The target was the nucleoid-associated protein MESMUL_09060 from Sutterellaceae.

Target sequence: MRGNINSLMAQAAKMQQNLQRLQSELANVEVTGEAGSGAVKVTMTCKYVCKQIQIDPSLYDEDRDMIEDLVTAAVNAALKEVERTTQERMKVATAGMPLPPGMRF

Starting minibinder sequence: NKEEKEKKLKEIEEFAEEFLIQLFIIMAILMNIAKVLFSFKFEKYLAGGMSKEEAKKKIKAKKKDFYSNLADWAKKELEELKKDVKELKKEVLN

This is the structural model for those sequences.
């Protein structure tokens, strides 16, 4: 048991370092949500900072409510991409998590 | 002899102190890991449409369960250490 705690401590310290790296990386990871076959694109960080909204100029011929609906859809698509990307990166960062026996998050 | 016994007893006590320090450090690291992971879970619940109050309640329950299990594990490790130290000291005194 005592030799096991040294190994557990080393693995836990590595995990803490991995999580710190992930937290800083997520602020720099960008995803894009699209709607209207790419006519509206929303770029967002995985820390929920919207970086850019791109609207195809051809949409300016459309009704105001259609443009608003496409922007809404693109934002929601971007939010889904944030969740998917964050979950995937979290899974990688916590692979082989060093937990004492019988313990779960 | 008496001097040899005192040296061995000191070594046992130093081993126990080092183990306690290591146990404390690993608990602190695991608590920090949990803090980060529950922060991510809280944000995921909000993104999924859960109310702030509902998400807080759910995370609080998960934190309570985790810290309780961590405390139980630490108690078990401390009892094992105490048992080992007692047996080692018994062998030295005999």
């Amino acid at each position: 048991m005592r030799g096991n705690i040294n190994s557990l401590m080393a693995q836990a310290a590595k995990m803490q370092q991995n999580l710190q790296r992930l937290q800083s990386e997520l602020a720099n990871v960008e995803v894009t949500g699209e709607a209207g076959s790419g006519a509206v694109k929303v770029t967002m960080t995985c820390k929920y900072v919207c970086k850019q909204i791109q609207i195809d100029p051809s949409l300016y011929d459309e009704d105001r409510d259609m443009i608003e609906d496409l922007v809404t859809a693109a934002v929601n698509a971007a939010l889904k991409e944030v969740e998917r990307t964050t979950q995937e990166r979290m899974k990688v960062a916590t692979a082989g998590m060093p937990l004492p026996p019988g313990m779960r998050f | 002899n008496k001097e040899e016994k005192e040296k061995k007893l000191k070594e046992i006590e130093e081993f126990a102190e080092e183990f306690l320090i290591q146990l404390f450090i690993i608990m602190a690291i695991l608590m920090n890991i949990a803090k980060v992971l529950f922060s991510f879970k809280f944000e995921k619940y909000l993104a999924g449409g859960m109310s702030k109050e509902e998400a807080k309640k759910k995370i609080k329950a998960k934190k309570k369960d985790f810290y309780s299990n961590l405390a139980d594990w630490a108690k078990k490790e401390l009892e094992e250490l105490k048992k080992d130290v007692k047996e080692l000291k018994k062998e030295v005194l005999n």

All structures and binding effects described here were predicted from computer-generated interfaces, and none was measured.

## Mutant 1: positions 29 and 37

Introduced into the starting design, Ile29 to Tyr and Leu37 to Phe were predicted to impair binding. Both lay on the binder's first helix, where Ile29 had rested against target Ala12, Ala13 and Gln16, and Leu37 against target Leu19, Met90, Met97 and Phe105. The mutant could not be placed reliably, so its contacts offered no explanation, and the starting design remained the parent.

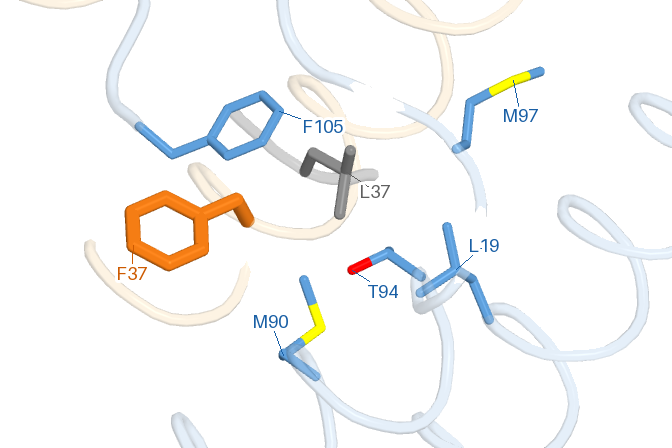
Leu37 to Phe near target Leu19, Met90, Met97 and Phe105, with the old side chain gray, the new one orange and target residues blue. The close-ups each come from a single predicted structure, whose polar contacts are dashed; the text goes by what most predictions agree on, which may be fewer bonds.

## Mutant 2: positions 38, 41, 66 and 77

The substitutions Phe38 to Trp, Lys41 to Gly, Phe66 to Thr and Glu77 to Ile reduced predicted affinity. Positions 38 and 41 lost touch with target Phe105, and position 77 with target Met1. On the second helix, Phe66 had covered target Met103 and Phe105, whereas threonine only grazed Gly102 and Met103. Poorer coverage of the target's hydrophobic C-terminal loop probably outweighed a new salt bridge from binder Glu18 to target Arg2. The parent was retained.

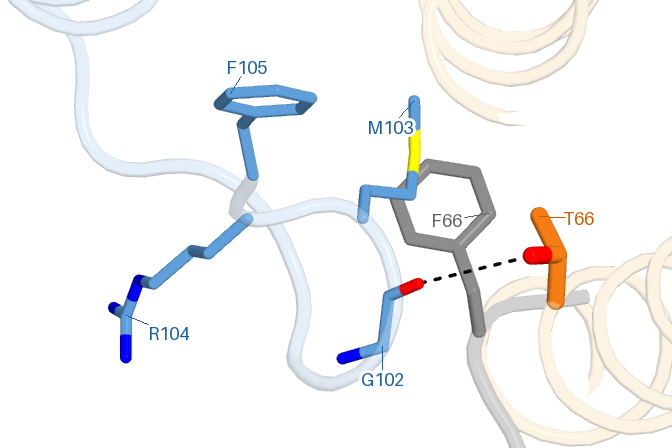
Phe66 to Thr beside target Gly102, Met103, Arg104 and Phe105.

## Mutant 3: positions 26, 29 and 37

With Ile26 to Thr, Ile29 to Tyr and Leu37 to Val, computed affinity increased. Thr26 preserved the contacts with target Ile5, Leu8 and Met9, while the smaller Val37 kept only target Met90 and Phe105. Tyr29 added Met9 to its partners on the target's N-terminal helix, and binder Asn32 gained a hydrogen bond to target Gln16. Fuller coverage of that helix may have explained the gain, although no substitution was isolated. All three were carried forward.

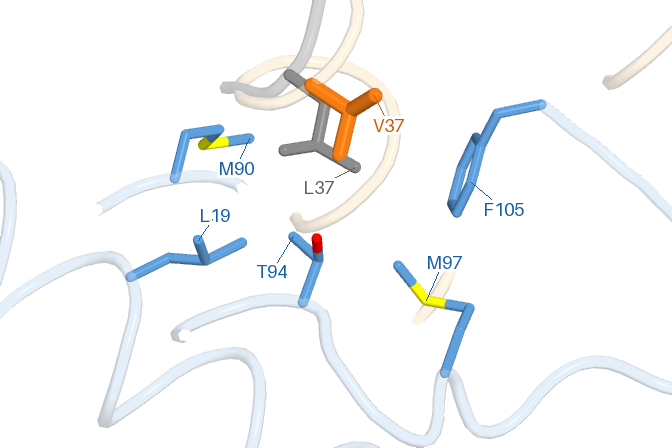
Leu37 to Val among target Leu19, Met90, Thr94, Met97 and Phe105.

## Mutant 4: positions 23 and 84

With Leu23 to Thr and Asp84 to Met, the modelled complex seemed far more loosely bound. In the parent, Leu23 had only brushed target Ile5, and Asp84 had lain against target Met1. Such modest contacts did not account for so large a loss, and the mutant gave no dependable pose. Neither substitution was kept.

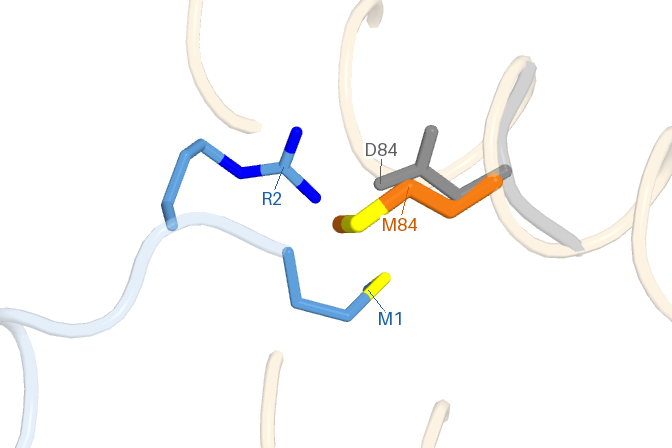
Asp84 to Met near target Met1 and Arg2, with the mutant laid onto the parent's pose.

## Mutant 5: positions 41 and 77

Swapped into the parent, Lys41 to Phe and Glu77 to Gln left predicted binding essentially unaltered. The new ring met target Phe105, as the lysine already had, and Gln77 gave up only a marginal contact with target Arg2. Exchanging one nonpolar contact for another at position 41 apparently offered little, and the parent stood.

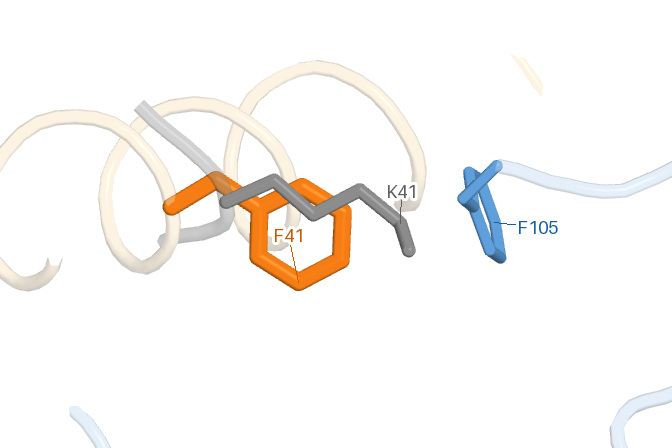
Lys41 to Phe beside target Phe105.

## Mutant 6: positions 40, 66 and 77

The substitutions Phe40 to Val, Phe66 to Lys and Glu77 to Arg sharply reduced predicted affinity and were discarded. Phe40 had spanned target Gln23, Leu26, Thr86 and Met90, and Phe66 had covered target Met103 and Phe105. No credible pose emerged, but a short valine and a charged lysine were plausibly poor replacements for rings on these largely nonpolar surfaces. Arg77 might also have repelled target Arg2.

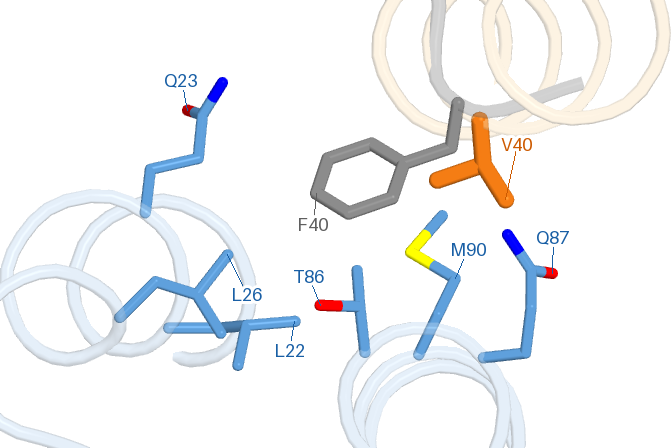
Phe40 to Val near target Gln23, Leu26, Thr86 and Met90, with the mutant superimposed on the parent's pose.

## Mutant 7: positions 34, 80 and 84

Computed affinity decreased for the mutant bearing Ala34 to Met, Glu80 to Lys and Asp84 to Ser. Met34 found no partner beyond target Phe105, which alanine had already reached. Lys80 exchanged a salt bridge with target Arg2 for contact with Met1, which Ser84 only skimmed. Removing two acidic groups and adding a positive one near the target's basic N-terminus may have been unfavorable. The parent was unchanged.

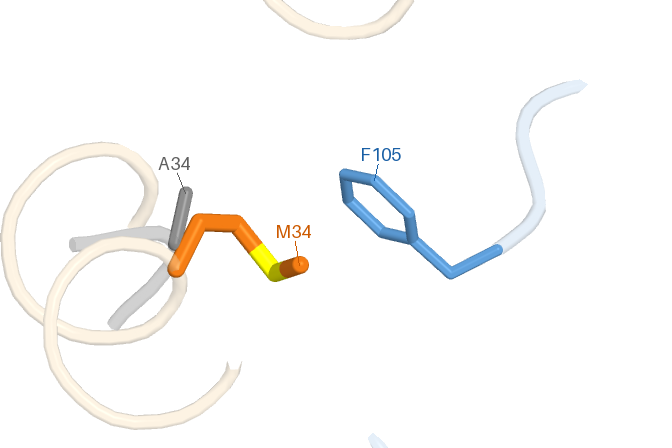
Ala34 to Met beside target Phe105.

## Mutant 8: positions 23, 70 and 81

With Leu23 to Trp, Leu70 to Ala and Leu81 to His, the predicted complex seemed more loosely bound. Trp23 still only grazed target Ile5, Ala70 still met target Met103, and His81 lost a faint contact with target Met1. Binder Asn69 gained a hydrogen bond to the backbone of target Gly102, but binder Leu30 and Ala34 lost target Pro100 and Phe105, respectively. The loop may have been seated less well, and the mutant was set aside.

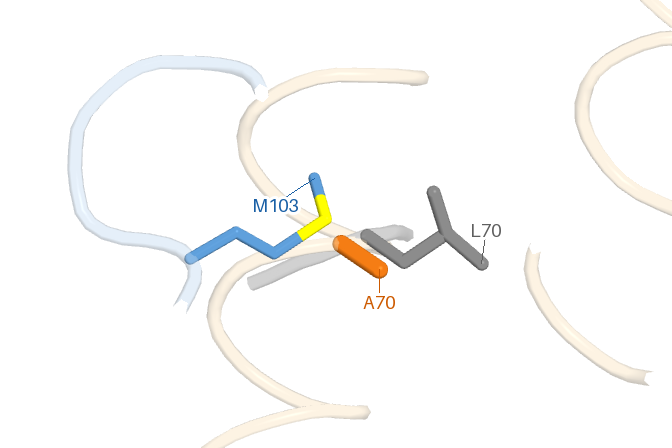
Leu70 to Ala beside target Met103.

## Mutant 9: positions 33 and 40

Placed in the parent, Ile33 to Leu and Phe40 to Val were predicted to impair binding severely and were not kept. Ile33 had sat centrally among target Ala12, Met15, Gln16, Leu19, Met97 and Phe105, where even different branching might have disturbed the fit. As in mutant 6, the pose was unresolved. The shared Val40 suggested that the phenylalanine mattered, although it was never changed alone.

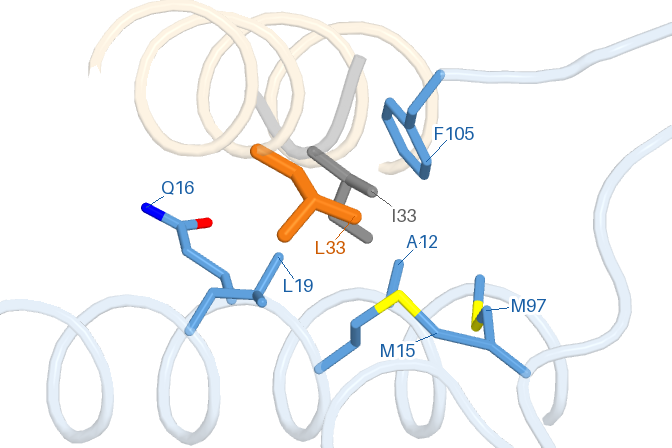
Ile33 to Leu among target Ala12, Met15, Gln16, Leu19, Met97 and Phe105.

## Mutant 10: positions 22 and 32

The substitutions Gln22 to Glu and Asn32 to Asp enhanced predicted affinity. Each replaced an amide with a similarly shaped carboxylate and preserved a hydrogen bond, Glu22 to target Asn6 and Asp32 to target Gln16. Glu22 also lay more closely against Asn6 while retaining target Ile5 and Met9. A charged acceptor may have strengthened either bond, although the contacts changed little. This mutant became the parent.

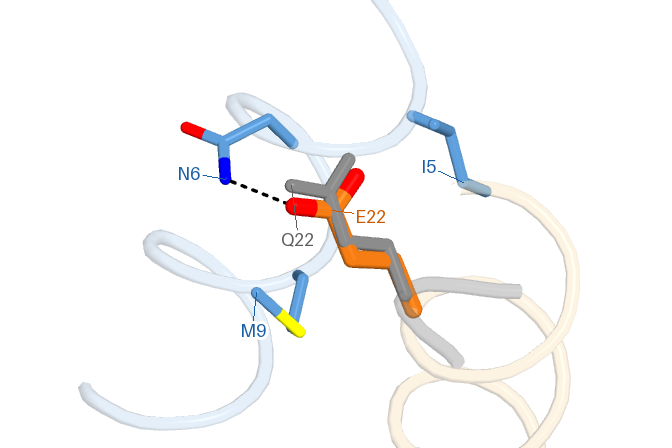
Gln22 to Glu beside target Ile5, Asn6 and Met9.

## Mutant 11: positions 30, 36 and 73

With Leu30 to Val, Val36 to Tyr and Trp73 to Met, computed affinity fell steeply. Leu30 had contacted target Pro100, and Trp73 had linked that proline to target Ile5 and Leu8. Smaller side chains may have left this region underfilled, while tyrosine may have crowded the site Val36 had occupied against target Leu19 and Gln23. Without a trustworthy pose, both ideas remained conjecture. The parent was retained.

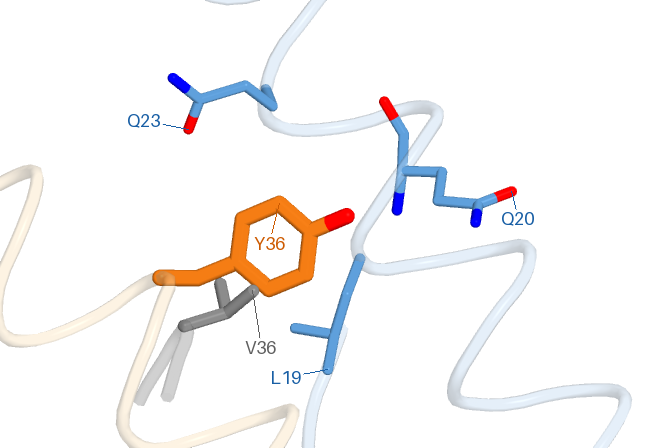
Val36 to Tyr near target Leu19, Gln20 and Gln23.

## Mutant 12: positions 22, 29 and 37

With Glu22 to Asn, Tyr29 to Pro and Val37 to Leu, the modelled complex seemed much more loosely bound, and no reliable pose was found. Proline removed the ring covering target Met9, Ala12, Ala13 and Gln16 and, lacking a backbone amide hydrogen, probably disrupted the first helix. The shorter Asn22 may also have missed target Asn6. Leu37 merely restored the starting residue. None was carried forward.

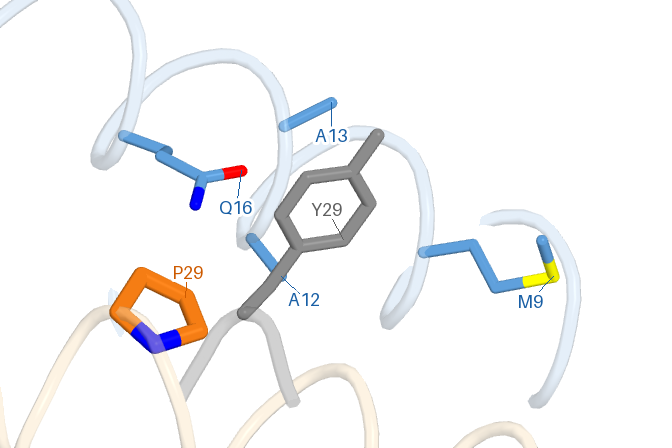
Tyr29 to Pro opposite target Met9, Ala12, Ala13 and Gln16.

## Mutant 13: positions 19, 66 and 70

Introduced into the parent, Phe19 to Tyr, Phe66 to Thr and Leu70 to Phe weakened predicted binding. Tyr19 kept target Ile5 but traded Arg2 for Met1. Thr66 lost target Met103, while Phe70 reached both Met103 and Phe105. Binder Leu30, Ile33 and Val37 lost target Pro100, Met97 and Phe105, respectively, suggesting that a ring at position 70 did not hold the target's tail as Phe66 had. The mutant was dropped.

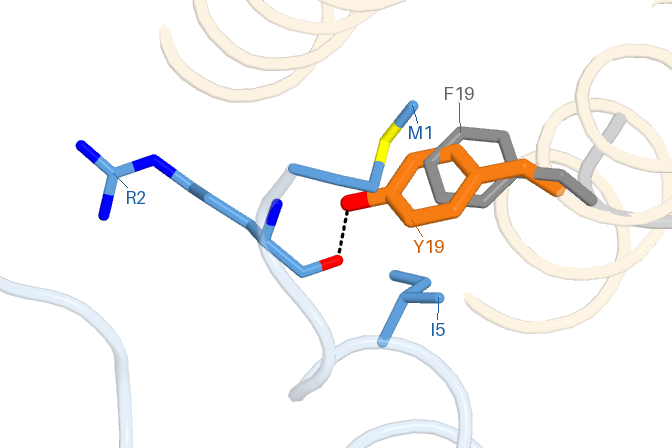
Phe19 to Tyr near target Met1, Arg2 and Ile5.

## Mutant 14: positions 29 and 44

The substitutions Tyr29 to His and Lys44 to Arg greatly reduced predicted affinity, and the parent stood. His29 formed a hydrogen bond to target Gln16 but no longer reached Met9, and Arg44 left target Gln87 for a salt bridge with Glu83. The new polar interactions apparently did not compensate for lost aromatic coverage, although the contacts did not fully explain the size of the decline.

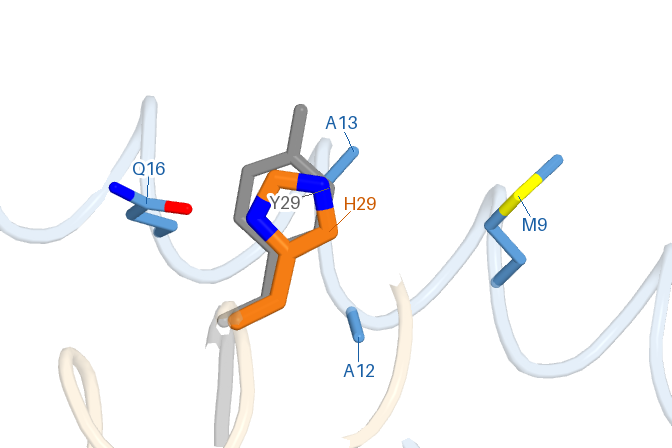
Tyr29 to His opposite target Met9, Ala12, Ala13 and Gln16.

## Mutant 15: positions 30, 37 and 48

Computed affinity rose for the mutant bearing Leu30 to Phe, Val37 to Phe and Gly48 to Tyr. Leu30 had met only target Pro100, whereas Phe30 also reached Leu8, Ala12, Met97, Leu99 and Met103. Phe37 added target Leu19 and Thr94 to its partners. Where glycine had made no lasting contact, binder Tyr48 lay against target Leu79 and hydrogen-bonded to Glu83. Binder Glu43 also gained a salt bridge with target Lys47.

The rings probably filled unused space, and all three were carried forward. Tyr29 and Phe37 had fared poorly together in mutant 1, so their value appeared to depend on the surrounding sequence.

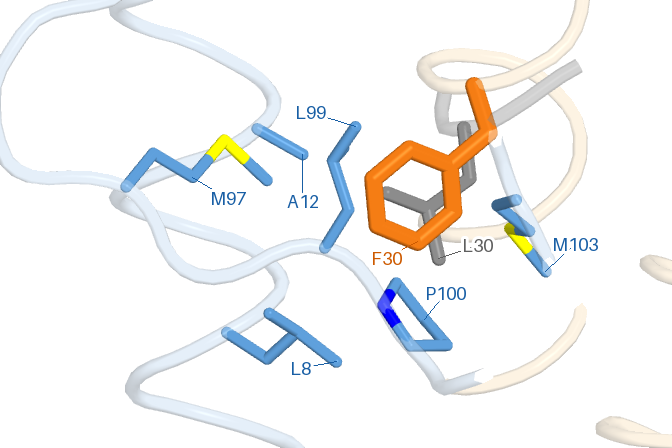
Leu30 to Phe among target Leu8, Ala12, Met97, Leu99, Pro100 and Met103.

## Mutant 16: positions 43 and 66

With Glu43 to Arg and Phe66 to Val, the predicted complex seemed more loosely bound. Arg43 still touched target Tyr48, but the salt bridge with target Lys47 gave way to neighboring positive charges. Val66 only skimmed the loop that phenylalanine had covered. Both repulsion and lost packing plausibly contributed, and neither substitution was kept.

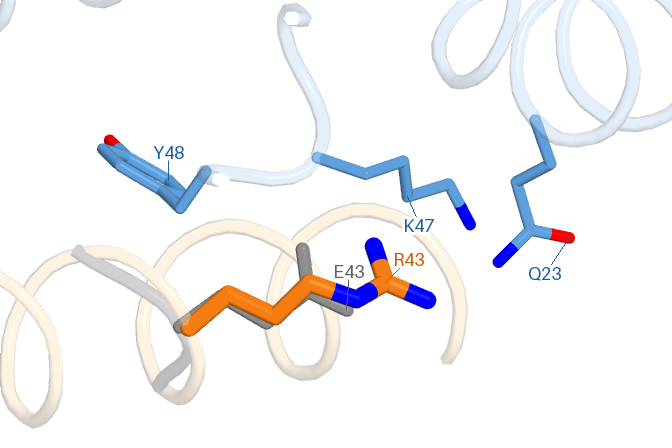
Glu43 to Arg near target Gln23, Lys47 and Tyr48.

## Mutant 17: positions 26, 32 and 37

Swapped into the parent, Thr26 to Ile, Asp32 to His and Phe37 to Leu were predicted to impair binding greatly. Ile26 gained target Ile5, His32 stayed against target Gln16, and Leu37 lost target Thr94. Nearby, binder Glu22 lost its hydrogen bond to target Asn6. The target's N-terminal helix may have shifted, although these changes seemed small for so large an effect. The parent was retained.

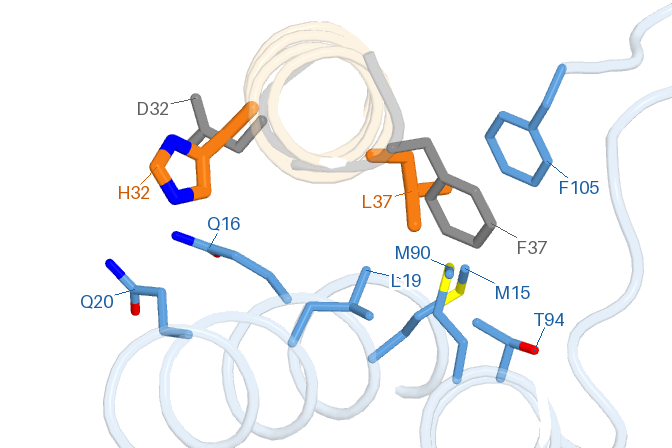
Phe37 to Leu and Asp32 to His near target Met15, Gln16, Leu19, Met90 and Phe105.

## Mutant 18: positions 15, 21, 32 and 80

The substitutions Phe15 to Tyr, Ile21 to Asp, Asp32 to Asn and Glu80 to Leu enhanced predicted affinity. Asn32 restored a hydrogen bond to target Gln16 that Asp32 had by then lost. Tyr15 had only a light hold on target Arg2, and positions 21 and 80 made no stable target contact before or after. The target's loop settled differently, bringing its Pro101, Pro100 and Met103 against binder Phe30, Ile33 and Phe37, respectively. The bond or the repacking may have helped, and all four substitutions were carried forward.

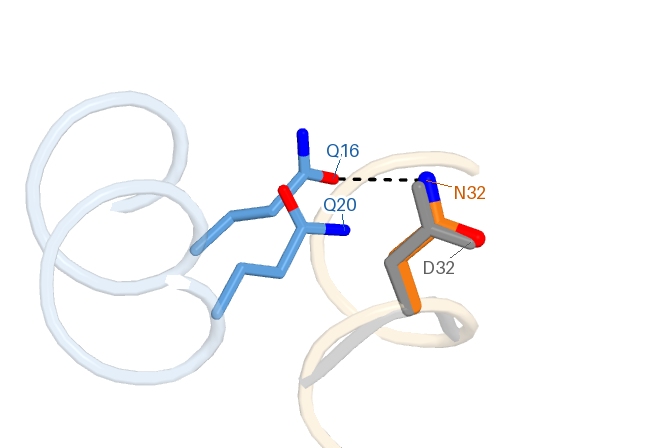
Asp32 to Asn beside target Gln16 and Gln20.

## Mutant 19: positions 22, 44 and 84

With Glu22 to Trp, Lys44 to Arg and Asp84 to Phe, computed affinity dropped sharply, and the pose was undetermined. Tryptophan could not have accepted the hydrogen bond from target Asn6 and may have crowded Ile5 and Met9. Lys44 had already formed a salt bridge with target Glu83, leaving arginine little to add, and Phe84 removed an acidic group near target Arg2. The mutant was discarded.

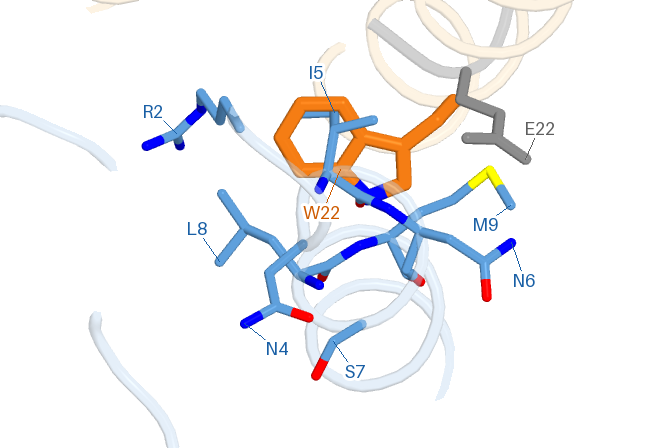
Glu22 to Trp near target Ile5, Asn6 and Met9, with the mutant laid onto the parent's pose.

## The resulting design

Mutant 18 was the best design overall, with a confidently modelled interface and far better predicted binding than the starting design.

Final sequence: NKEEKEKKLKEIEEYAEEFLDELFITMAYFMNIAKVFFSFKFEKYLAYGMSKEEAKKKIKAKKKDFYSNLADWAKKELELLKKDVKELKKEVLN

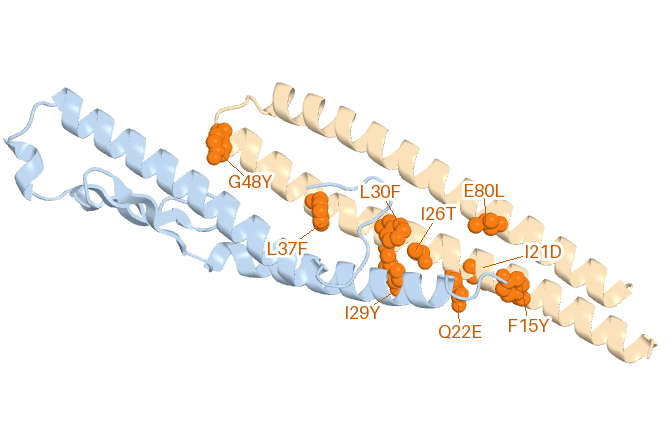
The final complex, with the target pale blue, the binder pale orange and side chains differing from the start as orange spheres.

The predictions favored a continuous, largely hydrophobic face on the binder's first helix. Tyr29 covered target Met9, Ala12 and Ala13, while Phe30, Ile33 and Phe37 joined the target's N-terminal helix to its C-terminal loop. Compact Thr26 and Val36 flanked this core, and Phe40 spanned target Leu26, Thr86 and Met90. From the second helix, Phe66, Leu70 and Trp73 supplied nonpolar cover for the loop.

Around this core, the predictions favored matched polar groups: Glu22 for target Asn6, Asn32 for target Gln16, Glu43 for target Lys47, and binder Lys44 and Tyr48 for target Glu83. They disfavored mutants that shrank the rings at binder positions 29, 40, 66 or 73, put proline in the first helix, replaced Asp84, or set positive charge beside target Lys47 or Arg2. Because substitutions always came in groups, these preferences remained inferences about combinations.